Target, a NUDIX domain-containing protein from Streptomyces longwoodensis: MIIPRRPTHHWIRLVAVDDDERVLLIREDAGEEHPAPAPGWHLPGVRRDPAVSAEAAARALLARLALPATEPPRRLRERTLSSIVAGEVARQEEVFFTVRPHGPGSPGEGVYWYPLRDVRDTAGPPLAPHVADLLRDIRTAPLT

Starting minibinder: MRDLTDEQVEFMKRRLKELGLELDYENSKIYDADGDYVQIAVFPESKQVEVWSESNFPEYTVDKILEIAMEALA

This is the structural model for those sequences.
Amino acid sequence: MIIPRRPTHHWIRLVAVDDDERVLLIREDAGEEHPAPAPGWHLPGVRRDPAVSAEAAARALLARLALPATEPPRRLRERTLSSIVAGEVARQEEVFFTVRPHGPGSPGEGVYWYPLRDVRDTAGPPLAPHVADLLRDIRTAPLT
Amino acid sequence: MRDLTDEQVEFMKRRLKELGLELDYENSKIYDADGDYVQIAVFPESKQVEVWSESNFPEYTVDKILEIAMEALA
């Protein structure tokens, strides 16, 4: 191991699937900091405060998005993003939660409700490969 | 994966194969011998590399993948 490492950061991500089987994506603009992995459409996420459980952070994110859900988010899976930032390895541990808000999702600036049936190399906003792969898994293993 | 030269792609394939790894350049995946994989994105202009893995995927292997990709961009 010849590359220095940064401290690992922890995130949660929300997989919100509406009644039309569409997943909420938000456009992450290039911000003032660059740990956003790739520009484009991403699942909503928040960096988790270590004092806050992942479940509590997921509930807070759901509330911030004002999604009309009656059931709490459910833990789905965990993934790691590893990258090189300024010559150092940076890791982000991501916990994914799923939720089913009622009704069709609302359009908006920087908001896109992506149909799960369209997950492949077809026309539409470009998806990062890891996002496309996750959505394919969700499509084939329906959430309860 | 895109924007790599043929030489960079061949360098990555050779170096990854020495570790028992297989680059699927068209699908942005790197497979191990057991069929487990990571997803990779390389950004030559900003010299950035990103790897997504299941959390139980070996960190050592991810670190080697990052090294090889950065060497290809050097």

The site centres on the target strand from Glu78 to Ile84, flanked by target Val89 and Arg91, a loop around Pro37, and a helix bearing Pro129, His130 and Asp133. The binder's fourth strand pairs with that strand, and its second helix lies alongside. Every structure and binding verdict here is computed, not measured. Residues are the binder's unless marked as the target's.

Q: Tyr60, in the second helix, has no steady target contact. Does p.Tyr60Asp improve predicted binding?

A: Yes, and the change is kept. Asp60 has no steady contact either, so the contacts leave the gain unexplained.

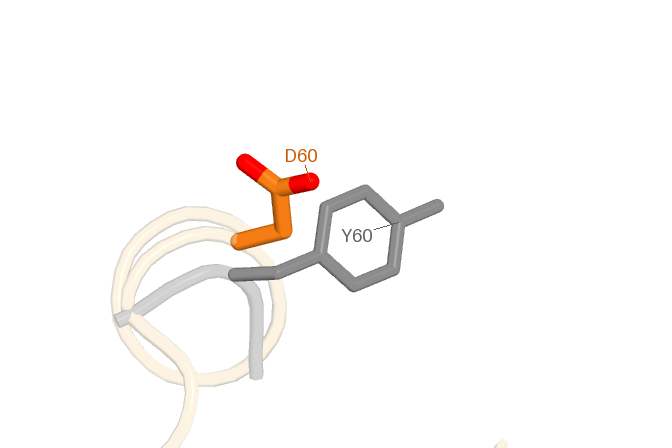
p.Tyr60Asp, with no target residue near enough to draw; close-ups show old side chains gray, new ones orange and target residues blue. These views use one predicted model apiece and draw its polar contacts as dashes; the text follows the consensus of the predictions, so the two can differ.

Q: Glu50 packs on target Pro37 and Leu81, Glu59 salt-bridges target Arg91, and Leu66 rests on target Ser82 to Ile84 and Val89. Do p.Glu50Pro, p.Glu59Gln and p.Leu66Met enhance predicted affinity?

A: No, it is diminished. Met66 keeps those contacts, but Gln59 offers only a hydrogen bond and Pro50 merely grazes the target. The lost charge or proline's poor fit in strands could be responsible.

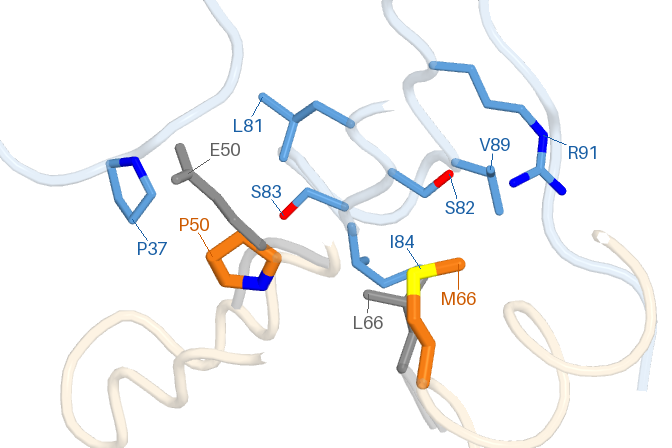
p.Leu66Met and p.Glu50Pro near target Pro37, Leu81 to Ile84 and Val89.

Q: How does p.Glu59Asp, shortening the helix residue paired with target Arg91, alter the modelled interaction?

A: It is essentially unaltered, and Glu59 stays. Aspartate keeps the packing and salt bridge, suggesting that charge matters more than length.

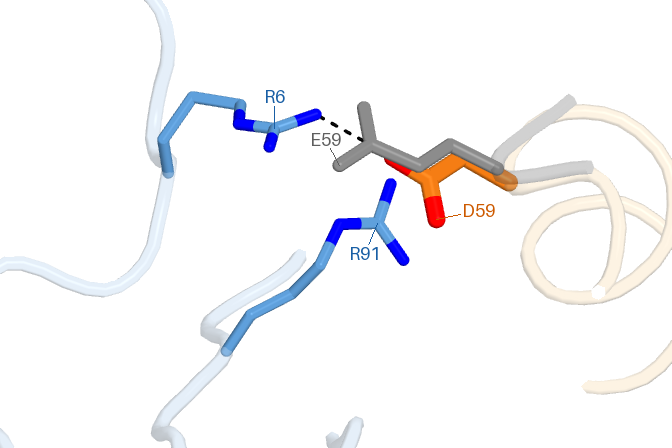
p.Glu59Asp beside target Arg6 and Arg91.

Q: Val49, on the fourth strand, only brushes target Ser82 to Ile84. What is the predicted effect of p.Val49Ile?

A: Unfavourable: binding suffers. Ile49 adds packing and a backbone hydrogen bond with target Ile84, so the contacts do not explain the decline.

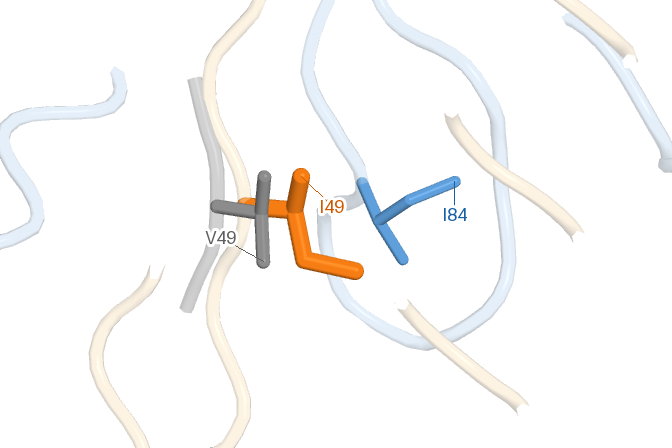
p.Val49Ile beside target Ile84.

Q: Lys29 has no steady contact, Glu50 touches target Pro37 and Leu81, and helix residue Asp63 salt-bridges target Arg91. Do p.Lys29Arg, p.Glu50Ser and p.Asp63Trp reduce predicted affinity?

A: Yes. Arg29 pairs with target Asp133 but nears the like-charged target Arg136. Ser50 trades packing for a hydrogen bond to target Ser83, and Trp63 trades its salt bridge for packing on target Val89. Any of these might be costly.

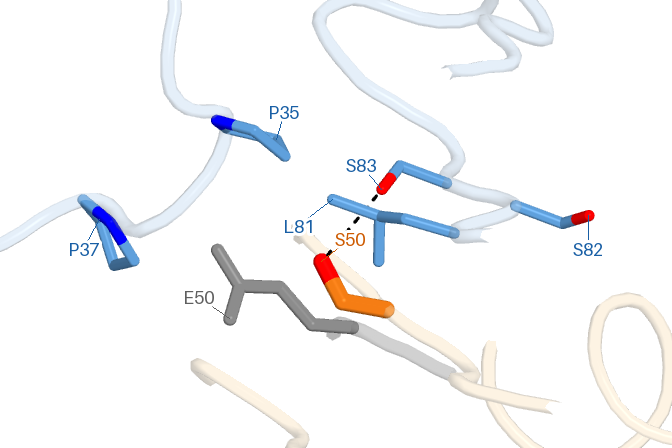
p.Glu50Ser near target Pro37 and Leu81 to Ser83.

Q: Ser28, on the second strand, touches target Pro129, while Ser53 pairs backbones with target Thr80. Are p.Ser28Asp and p.Ser53Ile a predicted improvement?

A: No, a large regression. Both contacts persist and Glu54 gains salt bridges, but Asp63 loses target Arg91. Isoleucine, now packed on target Thr80, may crowd the paired strands, though neither change is tested alone.

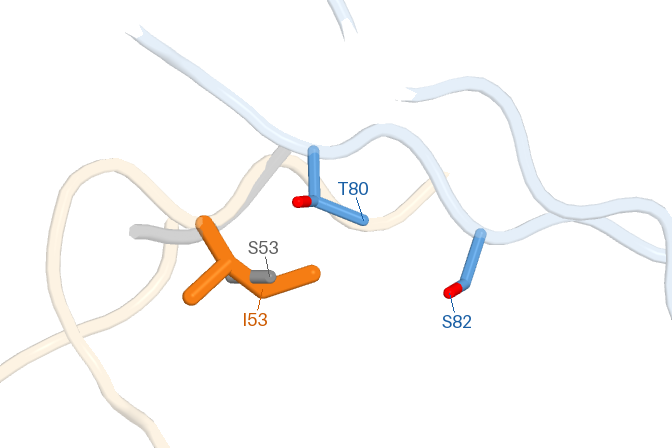
p.Ser53Ile beside target Thr80 and Ser82.

Q: Val51 pairs backbones with target Ser82, and helix residue Met70 packs on target Ile84. Do p.Val51Tyr and p.Met70Leu enhance predicted affinity over the best design so far?

A: No, it falls sharply, and the binder cannot be placed reliably. Tyrosine may be too bulky for the strand junction, but Leu70 could also contribute.

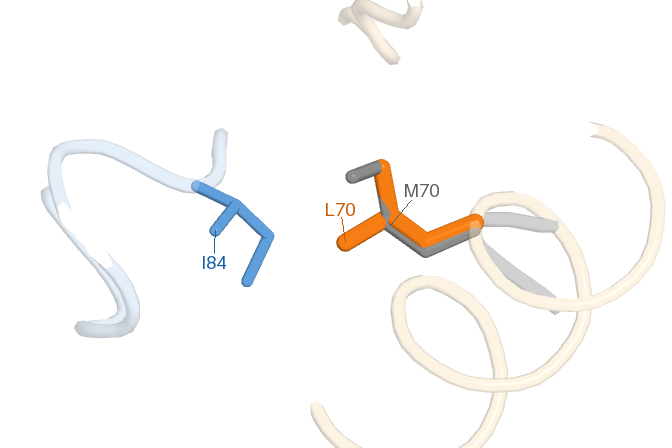
p.Met70Leu beside target Ile84, overlaid on the earlier design's pose.

Q: Strand residues Phe43 and Gln48 touch target Pro37; helix residue Glu67 has no steady partner. How do p.Phe43Tyr, p.Gln48Trp and p.Glu67Phe alter the modelled interaction?

A: It is enhanced, and all three are kept. Tyr43 meets target Ala38, Trp48 covers target Pro35, Ala36, Ser83 and Val85, and Phe67 packs on target Ile84 and Val89. Burying these largely nonpolar surfaces probably helps, with the credit undivided.

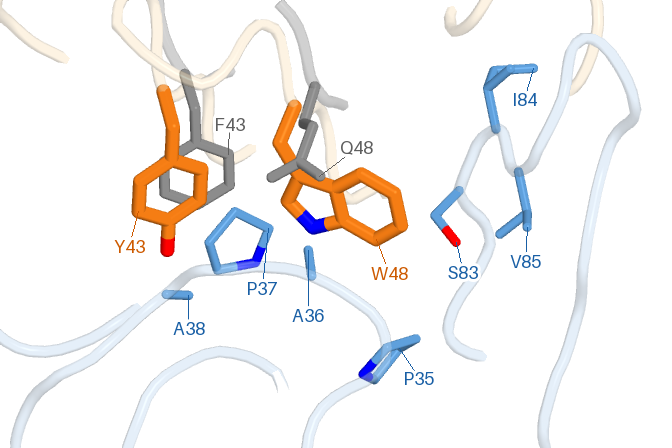
p.Gln48Trp and p.Phe43Tyr near target Pro35 to Ala38 and Ser83 to Val85.

Q: Lys29 now salt-bridges target Asp133, while Leu66 and Phe67 both cover target Ile84 and Val89. What is the predicted effect of p.Lys29Ser, p.Leu66Phe and p.Phe67Asn?

A: Strongly unfavourable, with no dependable binding arrangement. Losing a charge, enlarging position 66 and making position 67 polar are all plausible causes.

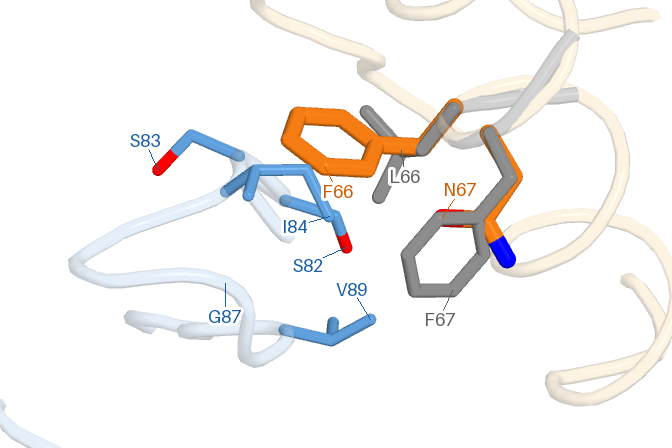
p.Leu66Phe and p.Phe67Asn near target Ser82 to Ile84 and Val89, overlaid on the earlier design's pose.

Q: Glu50 packs on target Leu81, and loop residue Glu54 grazes target Arg79. Do p.Glu50Tyr and p.Glu54Ala reduce predicted affinity?

A: No, it stays about level, and neither is kept. Tyr50 adds contact with target Ser83 while Trp48 loses target Ser83 and Val85, perhaps an even exchange. Ala54 remains peripheral.

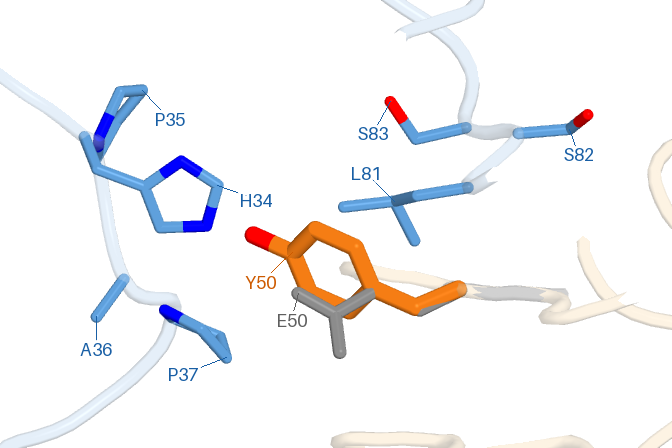
p.Glu50Tyr near target His34 to Pro37 and Leu81 to Ser83.

Q: Tyr37 and loop residue Ser46 skim target Asp133 and Pro37, respectively. Trp52 packs on target Leu81, Glu94 and His130, hydrogen-bonding to the last. Do p.Tyr37Lys, p.Ser46Val and p.Trp52Ile improve predicted binding?

A: No, it regresses. The binder shifts, and none of the new side chains makes firm contact. Isoleucine probably cannot replace tryptophan's broad ring and hydrogen-bond donor, though the other changes may matter.

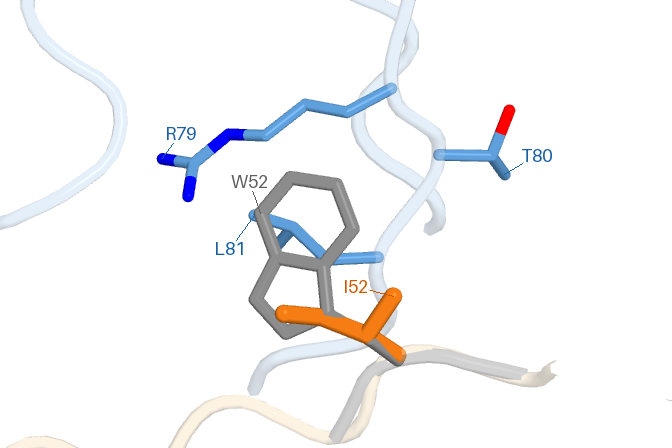
p.Trp52Ile near target Arg79 to Leu81, with the old binder overlaid on the new pose.

Q: Glu59 and Asp63 salt-bridge target Arg91, and Met70 touches target Ile84. Do p.Glu59Ile, p.Asp63Pro and p.Met70Phe enhance predicted affinity?

A: No, it is diminished. All three still pack on the target, but the salt bridges vanish. That loss is a likely cause, and proline may also distort the helix.

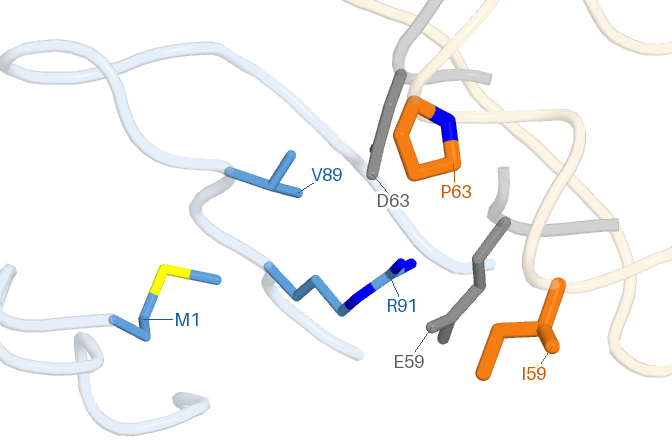
p.Asp63Pro and p.Glu59Ile near target Val89 and Arg91.

Q: Gln39, on the third strand, contacts target Pro129 and His130; Ser53 pairs with target Thr80, and Glu59 with target Arg91. How do p.Gln39Arg, p.Ser53Gly and p.Glu59Asp alter the modelled interaction?

A: It is about the same, so none is kept. Arg39 switches to a salt bridge with target Asp133. Gly53 preserves the backbone bond, which needs no side chain, and Asp59 again holds target Arg91.

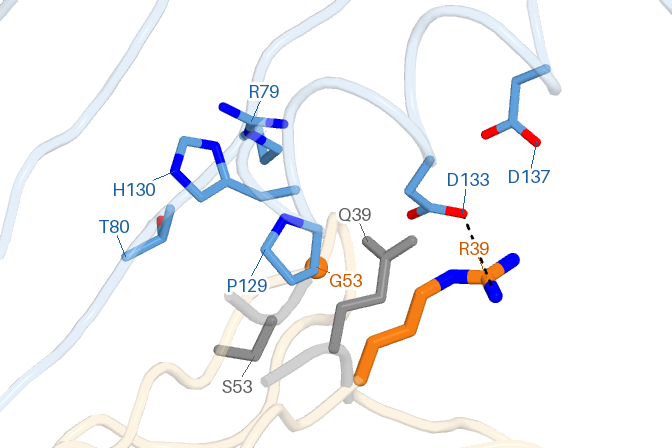
p.Gln39Arg and p.Ser53Gly near target Thr80, Pro129, His130 and Asp133.

Q: Ser46 grazes target Pro37, and Glu50 packs on target Leu81. What is the predicted effect of p.Ser46Thr and p.Glu50Ile?

A: Favourable, and both are kept. Thr46 has no steady contact, but Ile50 packs on target Leu81 and His130, and Trp52 gains contacts with target Arg79, Pro129 and Asp133. Isoleucine, nonpolar and suited to strands, is the likelier contributor, though untested alone.

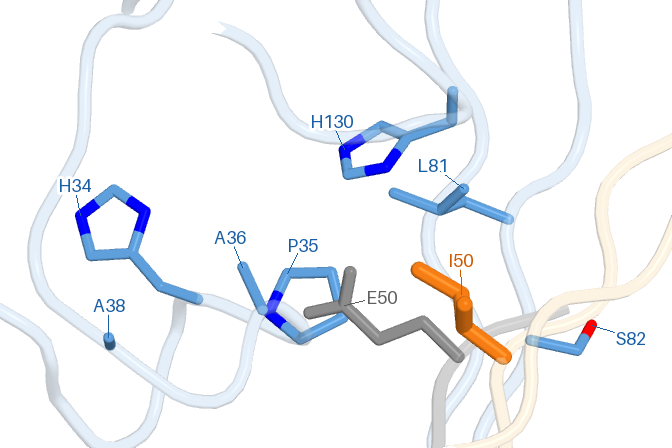
p.Glu50Ile near target Ala36, Leu81 and His130.

Q: Leu66 sits against target Ser82 to Ile84 and Val89. Does p.Leu66Phe alone reduce predicted affinity?

A: Yes, greatly. Phe66 touches the same residues, but Asp63 loses target Val89 and Met70 loses target Ile84. The ring probably wedges the helix away, which may also explain the earlier Phe66 variant.

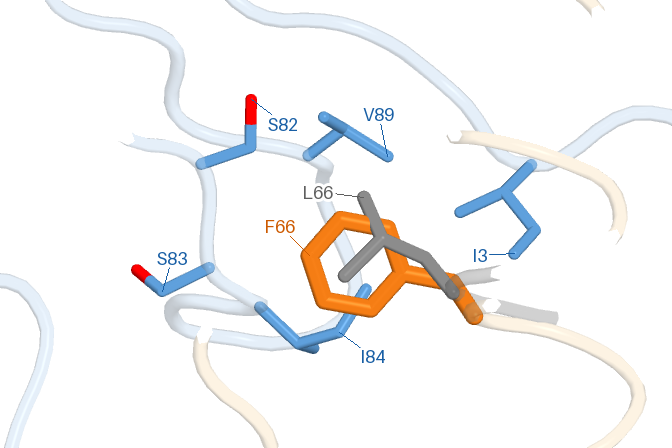
p.Leu66Phe near target Ile3, Ser82 to Ile84 and Val89.

Q: Trp48 packs on target Ala36 and Pro37, Glu54 skims target Glu78 and Thr80, and Met70 covers target Ile84. Do p.Trp48Asp, p.Glu54Asp and p.Met70Gly improve predicted binding?

A: No, it regresses badly. The binder shifts: Asp48 meets target Val85 and Ala86, Asp54 stays marginal, Gly70 loses contact, and Trp52 loses target Arg79, Pro129 and Asp133. Removing large nonpolar side chains is a likely cause.

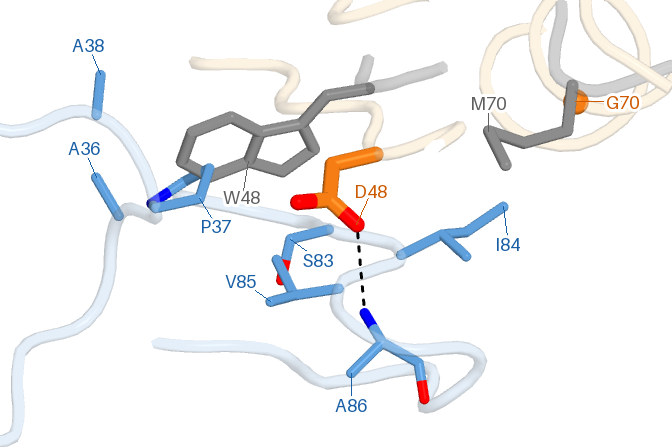
p.Trp48Asp and p.Met70Gly near target Ala36 to Ala38 and Ser83 to Ala86.

The best design carries p.Phe43Tyr, p.Ser46Thr, p.Gln48Trp, p.Glu50Ile, p.Tyr60Asp and p.Glu67Phe. It has a confidently modelled interface and is predicted to bind far better than the start.

Its sequence: MRDLTDEQVEFMKRRLKELGLELDYENSKIYDADGDYVQIAVYPETKWVIVWSESNFPEDTVDKILFIAMEALA

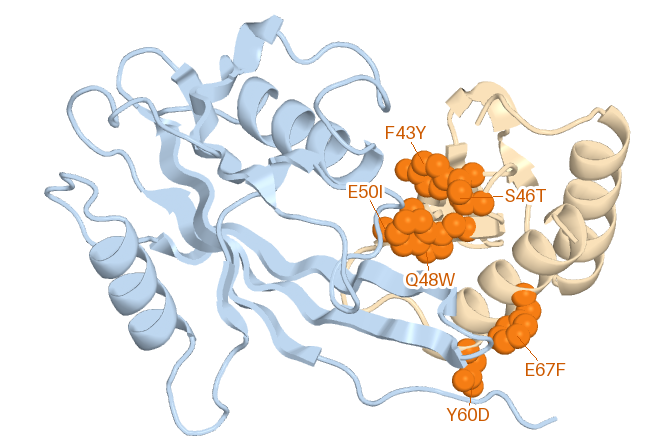
The final complex, with target pale blue, binder pale orange and side chains that differ from the start as orange spheres.

The predictions favour a strand that pairs with target Thr80 and Ser82 through compact residues at 53 and 51. Nonpolar side chains surround it: Trp48 on target Ala36 and Pro37, Ile50 on target Leu81 and His130, and Trp52 spanning target Leu81 and the Pro129 helix while hydrogen-bonding to target Asp133. On the binder's helix, they favour Leu66, Phe67 and Met70 over target Ile84, and acids at 59, 60 and 63 facing target Arg91 and Arg5, with either glutamate or aspartate at 59.

The clearest things to avoid are phenylalanine at 66 and isoleucine at 49, each predicted to weaken binding alone. Combined changes also argue, less certainly, against bulk at 51 or 53, proline in the contacting strand or helix, removing the acids at 59 and 63, and shrinking Trp48, Trp52, Phe67 or Met70.